# Fitting a nanobody to a helical patch on 6-carboxy-5,6,7,8-tetrahydropterin synthase

This site on bacterial 6-carboxy-5,6,7,8-tetrahydropterin synthase mixes aromatic and aliphatic side chains with carboxylates and arginines, spread over helices and loops. A nanobody has to cover the greasy surfaces without leaving the neighbouring charges stripped of water and short of partners. All the structures and binding changes described here come from computation, not experiment.

Target sequence: MFRITKEFHFSASHRLTTLPADHQCGRLHGHNYVVEVELSAATLNSHGFVRDYHELAPLKSYIDESFDHRHLNEVLGHDQVTAECLAKHFYDWCKDRLPETSAVRVSETPKTWAEYRP

Starting nanobody: QVQLQESGGGLVQPGGSLRLSCAASGFTVEEKNMYWVRQAPEKGLEWVSTIIPFNGNTYYKESVKGRFTVSRDNAKNTLYLQMNSLKPEDAAQYYCATRMTRGGRQAREYRGQGTQVTVSS

In silico complex, binder last:
């Protein structure tokens, strides 16, 4: 099984309305997010790739145009936008276009990651 | 040239319906995050709904959920907002919009001129 990954970055704010207002995460906060997309294949294409990284350009455009410098609660229209929810959101979005998508991971801090892998 | 042109606004009674249209040119609506915003007199812009690139999933402001439906016709490069069960608080100038990066710069918002929705008894 061959595997490749690519990282995408954006800055955004959010609030977890299910937490108390005095909780650190219950207030409006800005984060630097990392989105890591994993693609996997049992065989390589005629050029020796799982997938050409340039074919991830639509995801970069989507992130840069829709998420970067935005308030995430207004981007996705619901009150709870966690790293777990973002991981699944980006997985579903990528899987439709890139069948080799095997997981998406999202980080709000350098040491914490949430992964969606079906 | 990026252009967005809204139409379909008008005067309706409370509980009535309108369908707004947004004709786009200079880009492909299927490839962009397309959204509706509205502005009531003496208020700021308020996000209403979004349809995301390609898979076409939709998202709504809570106060319009179940009453409004955003959609697109990719063959006509046109965005729609079907508004049902209209309330006086829905009266506003409605704009369709998108954000795009050009020349590697940070994304900018592009909006049309808007179309007026008036709700009165």
């Amino acid at each position: 099984m061959f595997r490749i990954t690519k990282e995408f970055h954006f800055s955004a704010s959010h609030r977890l309305t299910t937490l108390p207002a005095d909780h650190q995460c219950g207030r409006l906060h800005g984060h630097n997010y990392v989105v890591e997309v994993e693609l996997s294949a049992a065989t390589l294409n005629s050029h020796g790739f799982v997938r050409d990284y340039h074919e991830l350009a639509p995801l970069k455009s989507y992130i840069d145009e829709s998420f970067d410098h935005r308030h995430l609660n207004e981007v996705l229209g619901h009150d709870q936008v966690t790293a777990e929810c973002l991981a699944k959101h980006f997985y579903d979005w990528c899987k439709d276009r890139l069948p080799e998508t095997s997981a998406v991971r999202v980080s709000e801090t350098p040491k914490t990651w949430a992964e969606y892998r079906p | 040239q990026v252009q967005l042109q809204e139409s379909g606004g008008g005067l309706v009674q409370p509980g009535g319906s309108l369908r707004l249209s947004c004709a786009a040119s200079g880009f492909t609506v299927e490839e962009k995050n397309m959204y509706w915003v509205r502005q009531a007199p003496e208020k700021g812009l308020e996000w209403v709904s979004t349809i995301i690139p390609f898979n076409g999933n939709t998202y709504y402001k809570e106060s319009v959920k179940g009453r409004f439906t955003v959609s697109r016709d990719n063959a006509k490069n046109t965005l729609y907002l079907q508004m049902n069960s209209l309330k006086p608080e829905d009266a506003a100038q409605y704009y369709c919009a998108t954000r795009m990066t050009r020349g590697g710069r940070q994304a900018r918002e592009y909006r049309g001129q808007g179309t007026q929705v008036t709700v009165s008894s």

Numbering runs sequentially along each chain, with no antibody scheme. Each variant is built on and compared with the template, meaning the best design so far.

## CDR1, CDR2 and the target helices

At the start, the binder's CDR2 lies against target Tyr62, His89 and Trp93, while CDR1 and CDR3 gather around target Glu65.

The first variant combines N33F, P53A and N57T, and it underperforms badly in silico. In the template, binder Asn33 rests on target Ser66, while binder Pro53 lies against target Tyr62 and hydrogen-bonds through its backbone to target Trp93. Binder Asn57 has no consistent partner. The variant cannot be placed reliably, so crowding by phenylalanine and loss of proline's rigidity are only inferences.

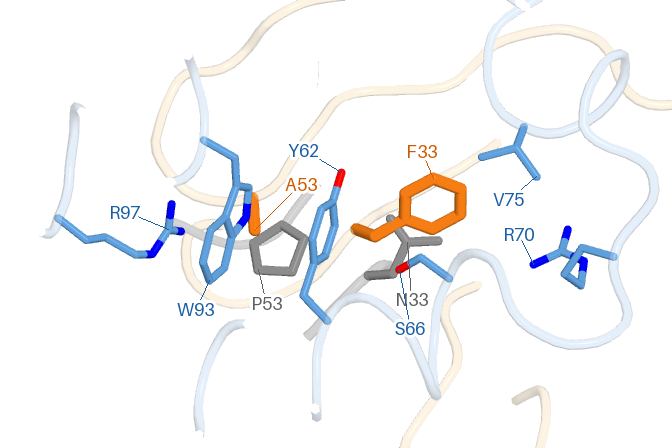
N33F and P53A near target Tyr62, Ser66 and Trp93, with old side chains in gray, new ones in orange and target residues in blue. These views use one predicted model apiece and draw its polar contacts as dashes; the text follows the consensus of the predictions, so the two can differ.

With N33Y, N55H and T101A, the predicted effect is strongly negative. Binder Asn55 only grazes target Trp93 and Asp96, and binder Thr101 bonds to target Glu65 through its backbone, which alanine could also do. No dependable structure emerges, but I suspect the ring at binder position 33, which may be too large beside target Ser66.

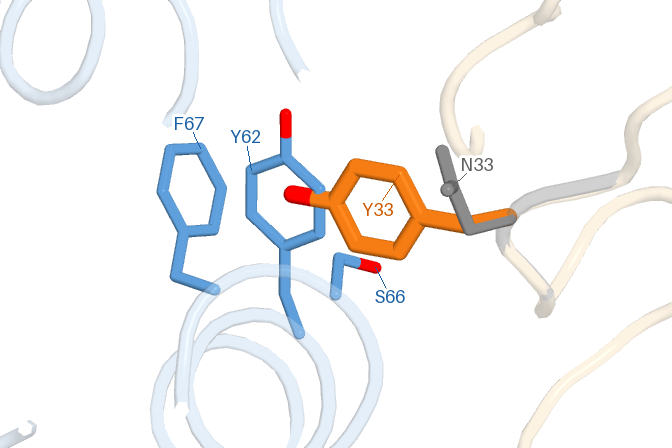
N33Y overlaid on the template's pose, with target Tyr62, Ser66 and Phe67.

N33F, F54H and M100F together come out far behind in the prediction. Binder Phe54 normally leans on target Trp93 and Arg97, and histidine offers them a smaller, more polar ring. Binder Met100 hardly reaches target Glu65. With the pose uncertain and binder position 33 again aromatic, the causes cannot be separated.

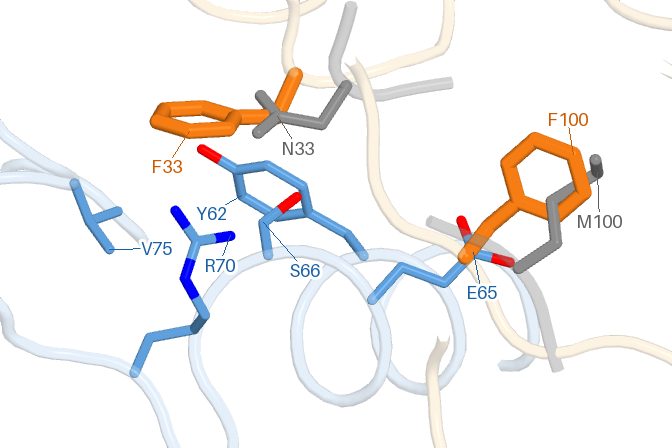
N33F and M100F beside target Tyr62, Glu65, Ser66 and Arg70.

Pairing F54V with R99F makes the nanobody much less likely to bind, by the model. Binder Arg99 hydrogen-bonds to the backbone of target Glu65 and lies against target Arg70 despite their like charges. Phenylalanine removes that repulsion but cannot donate the bond, while valine takes away the ring facing target Trp93. Either loss could matter, and there is no trustworthy pose to check.

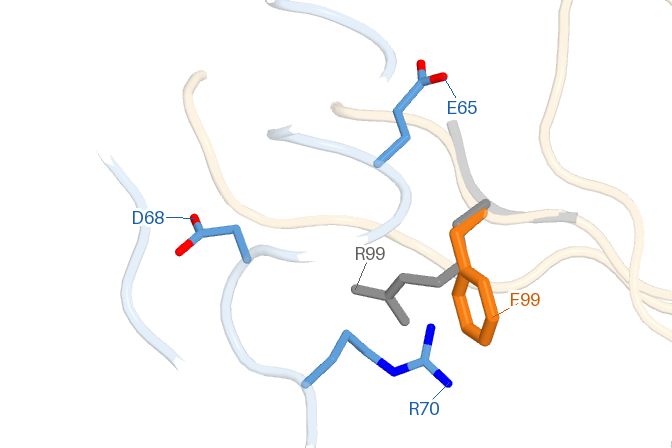
R99F overlaid on the template's pose, with target Glu65, Asp68 and Arg70.

The I52L and Y59V variant underperforms by a wide margin in silico. In the template, binder Ile52 touches target Tyr62, and binder Tyr59 spans target Leu76 and His89, hydrogen-bonding to the histidine. Valine has neither that reach nor a hydroxyl, and leucine branches differently from isoleucine. A poorer fit is plausible, though the new contacts are unresolved.

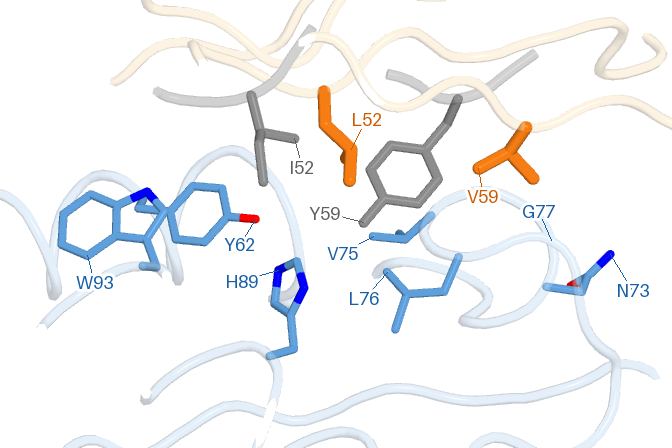
Y59V and I52L among target Tyr62, Leu76 and His89.

For P53L with N55F, the predicted effect is heavily negative. The proline beside target Tyr62 and Trp93 gives way to a longer, freer residue, while a bulky ring replaces the lightly engaged binder Asn55. The model settles on no clear arrangement, perhaps because the CDR2 turn depends on proline for its shape.

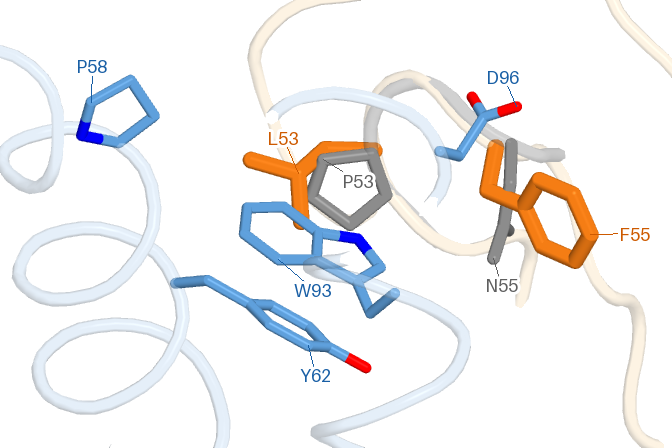
N55F and P53L overlaid on the template's pose, near target Tyr62, Trp93 and Asp96.

## CDR3 beside target Glu65 and His69

The variant carrying T101R and Q106R outperforms the template in silico. Binder Arg101 keeps the backbone hydrogen bond to target Glu65, and binder Arg106 both touches and hydrogen-bonds to target His69, as glutamine does. These unchanged contacts do not explain the gain, although extra positive charge near target Asp64 and Glu65 may help. Both swaps pass into the new template.

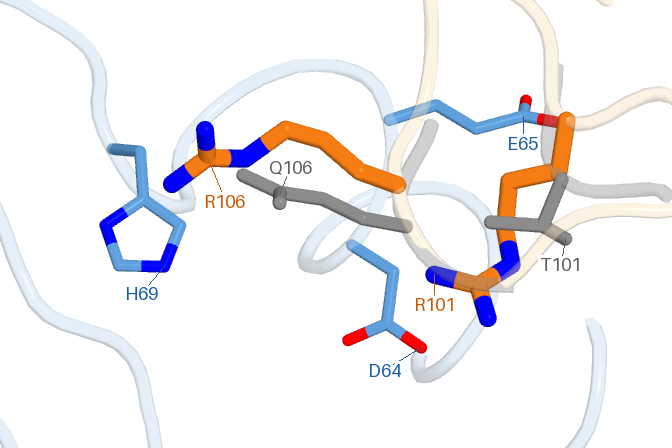
T101R and Q106R with target Asp64, Glu65 and His69.

## CDR2 and the loops around it

F54H with R101G falls far behind this template in the prediction. The ring against target Trp93 and Arg97 again becomes more polar. Glycine could keep the backbone bond to target Glu65, but it may loosen CDR3. Without a reliable complex, both explanations stay open.

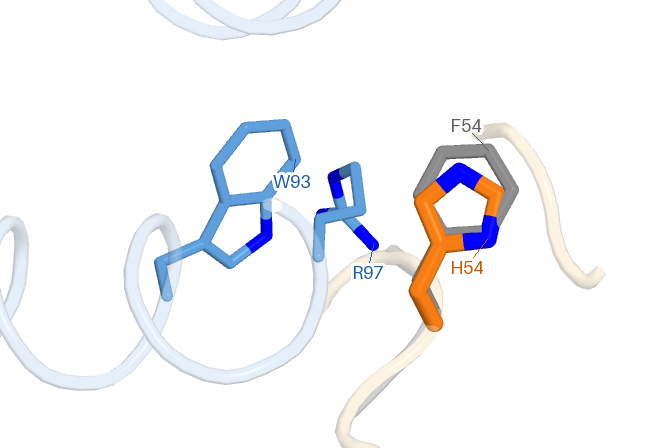
F54H overlaid on the template's pose, beside target Trp93 and Arg97.

I52L and Y59F leave the design far less likely to bind, by the model. In this template, binder Ile52 contacts target Tyr62 and His89, while binder Tyr59 lies along target Leu76, Gln80 and His89. Phenylalanine lacks the hydroxyl for the bond to that histidine, and leucine changes the shape next to it. Conservative as the swaps look, together they leave no convincing pose.

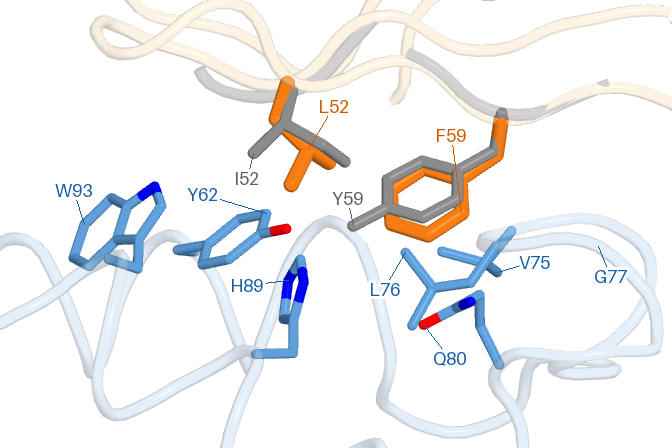
Y59F and I52L overlaid on the template's pose, with target Tyr62, Leu76, Gln80 and His89.

Next come P53N and N55Q, whose predicted effect is sharply negative. Asparagine puts a polar amide where binder Pro53 meets target Tyr62, and glutamine lengthens binder residue 55 while keeping it polar beside target Trp93. The new placement is uncertain, but the result fits the idea that the proline supports this turn.

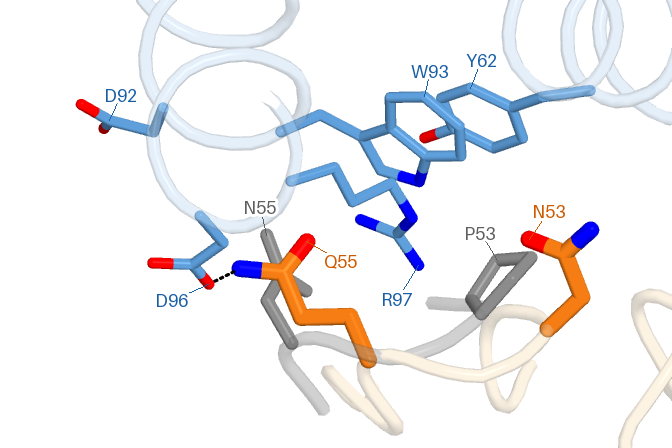
N55Q and P53N near target Tyr62, Trp93 and Asp96.

A variant with Y35G, F54M and Y59F greatly underperforms in silico. Binder Tyr35 only brushes target Arg70, though glycine there could destabilise the nanobody itself. The other swaps remove the ring on target Trp93 and the hydroxyl at target His89. No firm pose is available to apportion the loss.

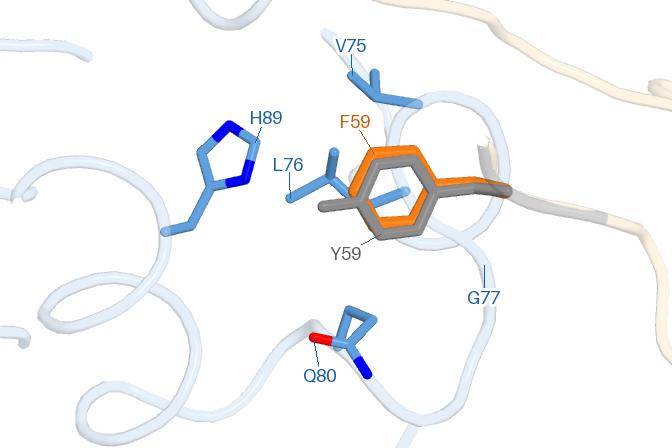
Y59F overlaid on the template's pose, with target Leu76, Gln80 and His89.

## Around target Glu65, Ser66 and Trp93

Combining N33F, M100F and R101S puts the design a long way behind in the prediction. Binder Met100 makes little contact, and serine could preserve the backbone bond to target Glu65. The model cannot position this variant with confidence. An aromatic residue facing target Ser66 is a recurring suspect, though it has not been tested alone.

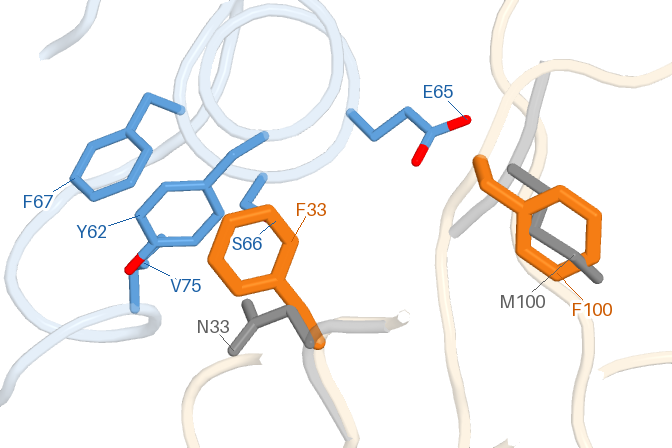
N33F and M100F overlaid on the template's pose, near target Tyr62, Glu65 and Ser66.

With N55H and R101Y, binding is much less likely, by the model. The swaps put a polar ring at the edge of target Trp93 and remove a positive charge near target Glu65. Neither original side chain is closely engaged and the new pose is unresolved, so the contacts do not account for so large a drop.

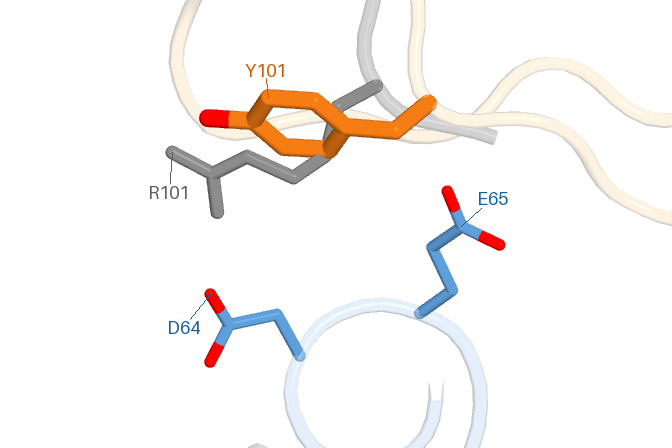
R101Y beside target Asp64 and Glu65.

N33L, N55I and R101T together come out far ahead in the prediction. Binder Leu33 keeps the contact with target Ser66. Binder Ile55 now sits against target Trp93 and Asp96, which asparagine only skims, and an aliphatic surface plausibly suits the indole better. Binder Thr101 retains its backbone bond to target Glu65 and adds packing and side-chain hydrogen bonding there. Elsewhere, binder Thr50 gains contact with target Val75, while packing is lost between binder Ile52 and target Tyr62 and between binder Tyr59 and target His89.

Threonine at binder position 101 is the starting residue, so its closer engagement probably reflects the changed surroundings. No swap can take the credit alone, and all three enter the template.

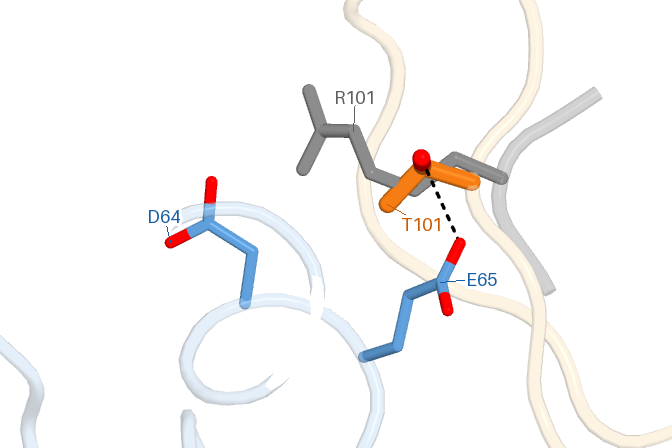
R101T beside target Asp64 and Glu65.

The predicted effect of F54H with A107G is negative. Binder Phe54 rests on target Trp93, whereas histidine lies against target Arg97, and glycine gives up most of alanine's contact with target Glu65. Target Trp93 also loses its bond to the backbone of binder Pro53 and its packing with binder Ile55, while binder Thr50 no longer packs against target Val75. This suggests that the phenyl ring helps seat CDR2, although the glycine may contribute to the drop.

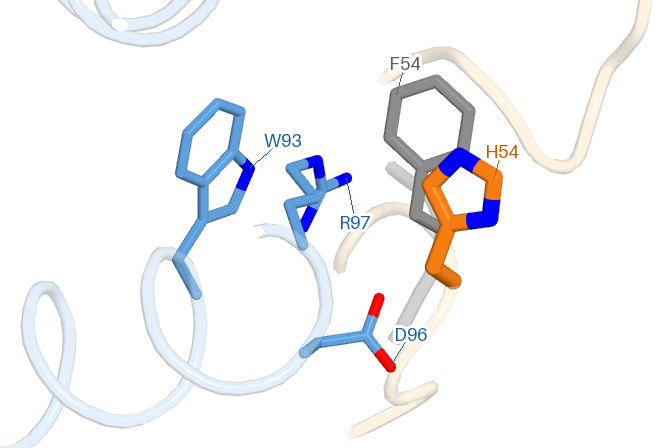
F54H with target Trp93, Asp96 and Arg97.

## The target stretch from Glu74 to Gly77

I52N, Y59M and R106Y underperform severely in silico. Binder residue 52 trades packing on target His89 for a hydrogen bond to the backbone of target Val75. Binder Met59 covers target Val75, Leu76 and Gly77, where tyrosine covers Leu76 and Gln80, and binder Tyr106 has no steady partner to replace target His69.

The whole nanobody shifts. Its Thr50 bonds to the backbone of target Glu74, its Phe54 meets target Tyr62, and its Ile55 meets target Leu76. Meanwhile its Leu33 leaves target Ser66, and its Trp47 loses the bond to the backbone of target Glu74 and the packing on target Gly77. The new contacts apparently do not repay the lost ones.

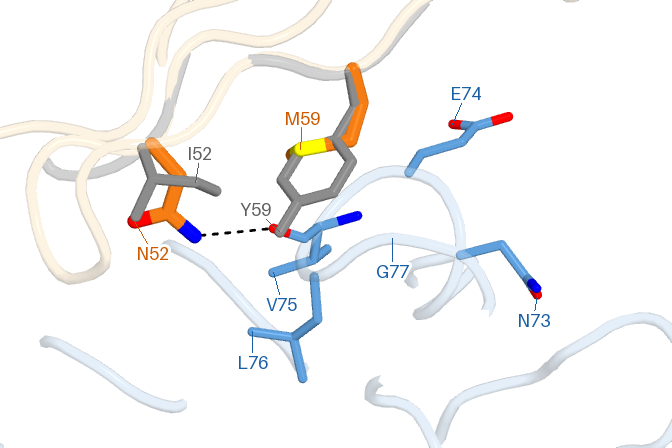
Y59M and I52N near target Val75, Leu76 and Gly77, with the old binder overlaid on the new pose.

## The whole interface

The best design carries N33L, N55I and Q106R, with Thr101 restored, and it far outperforms the start in silico.

Final nanobody: QVQLQESGGGLVQPGGSLRLSCAASGFTVEEKLMYWVRQAPEKGLEWVSTIIPFIGNTYYKESVKGRFTVSRDNAKNTLYLQMNSLKPEDAAQYYCATRMTRGGRRAREYRGQGTQVTVSS

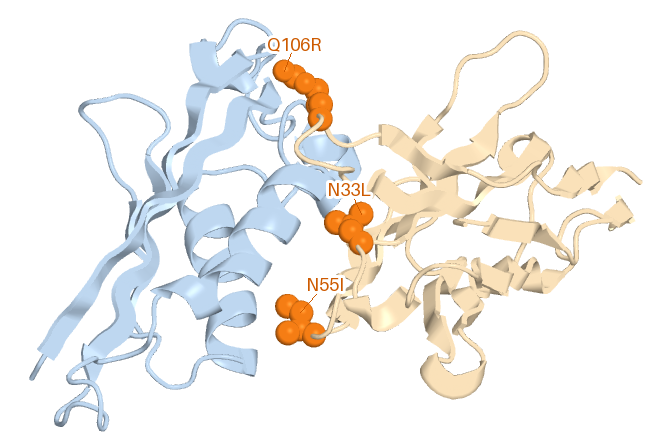
The final complex, with the target in pale blue, the binder in pale orange and the side chains changed by N33L, N55I and Q106R as orange spheres.

The predictions favor a largely hydrophobic CDR2. The binder's Ile52 meets target His89, its rigid Pro53 meets target Tyr62, its Phe54 and Ile55 cover target Trp93, and its Tyr59 reaches target Leu76 and Gln80. In CDR1, they favor aliphatic Leu33 against target Ser66.

Around this core, the favored design supplies polar partners. Binder Lys32 forms a salt bridge with target Glu65, which also receives hydrogen bonds from binder Arg99 and Thr101 and packing from binder Ala107. Binder Arg106 engages target His69, binder Trp47 and Thr50 bond to the target backbone at Glu74 and Val75, and binder Lys65 pairs with target Asp79.

The predictions disfavor variants with aromatic rings at binder positions 33 or 55, and those replacing binder Ile52, Pro53, Phe54 or Tyr59, even conservatively. Because every swap comes with others, these preferences are inferred from combinations.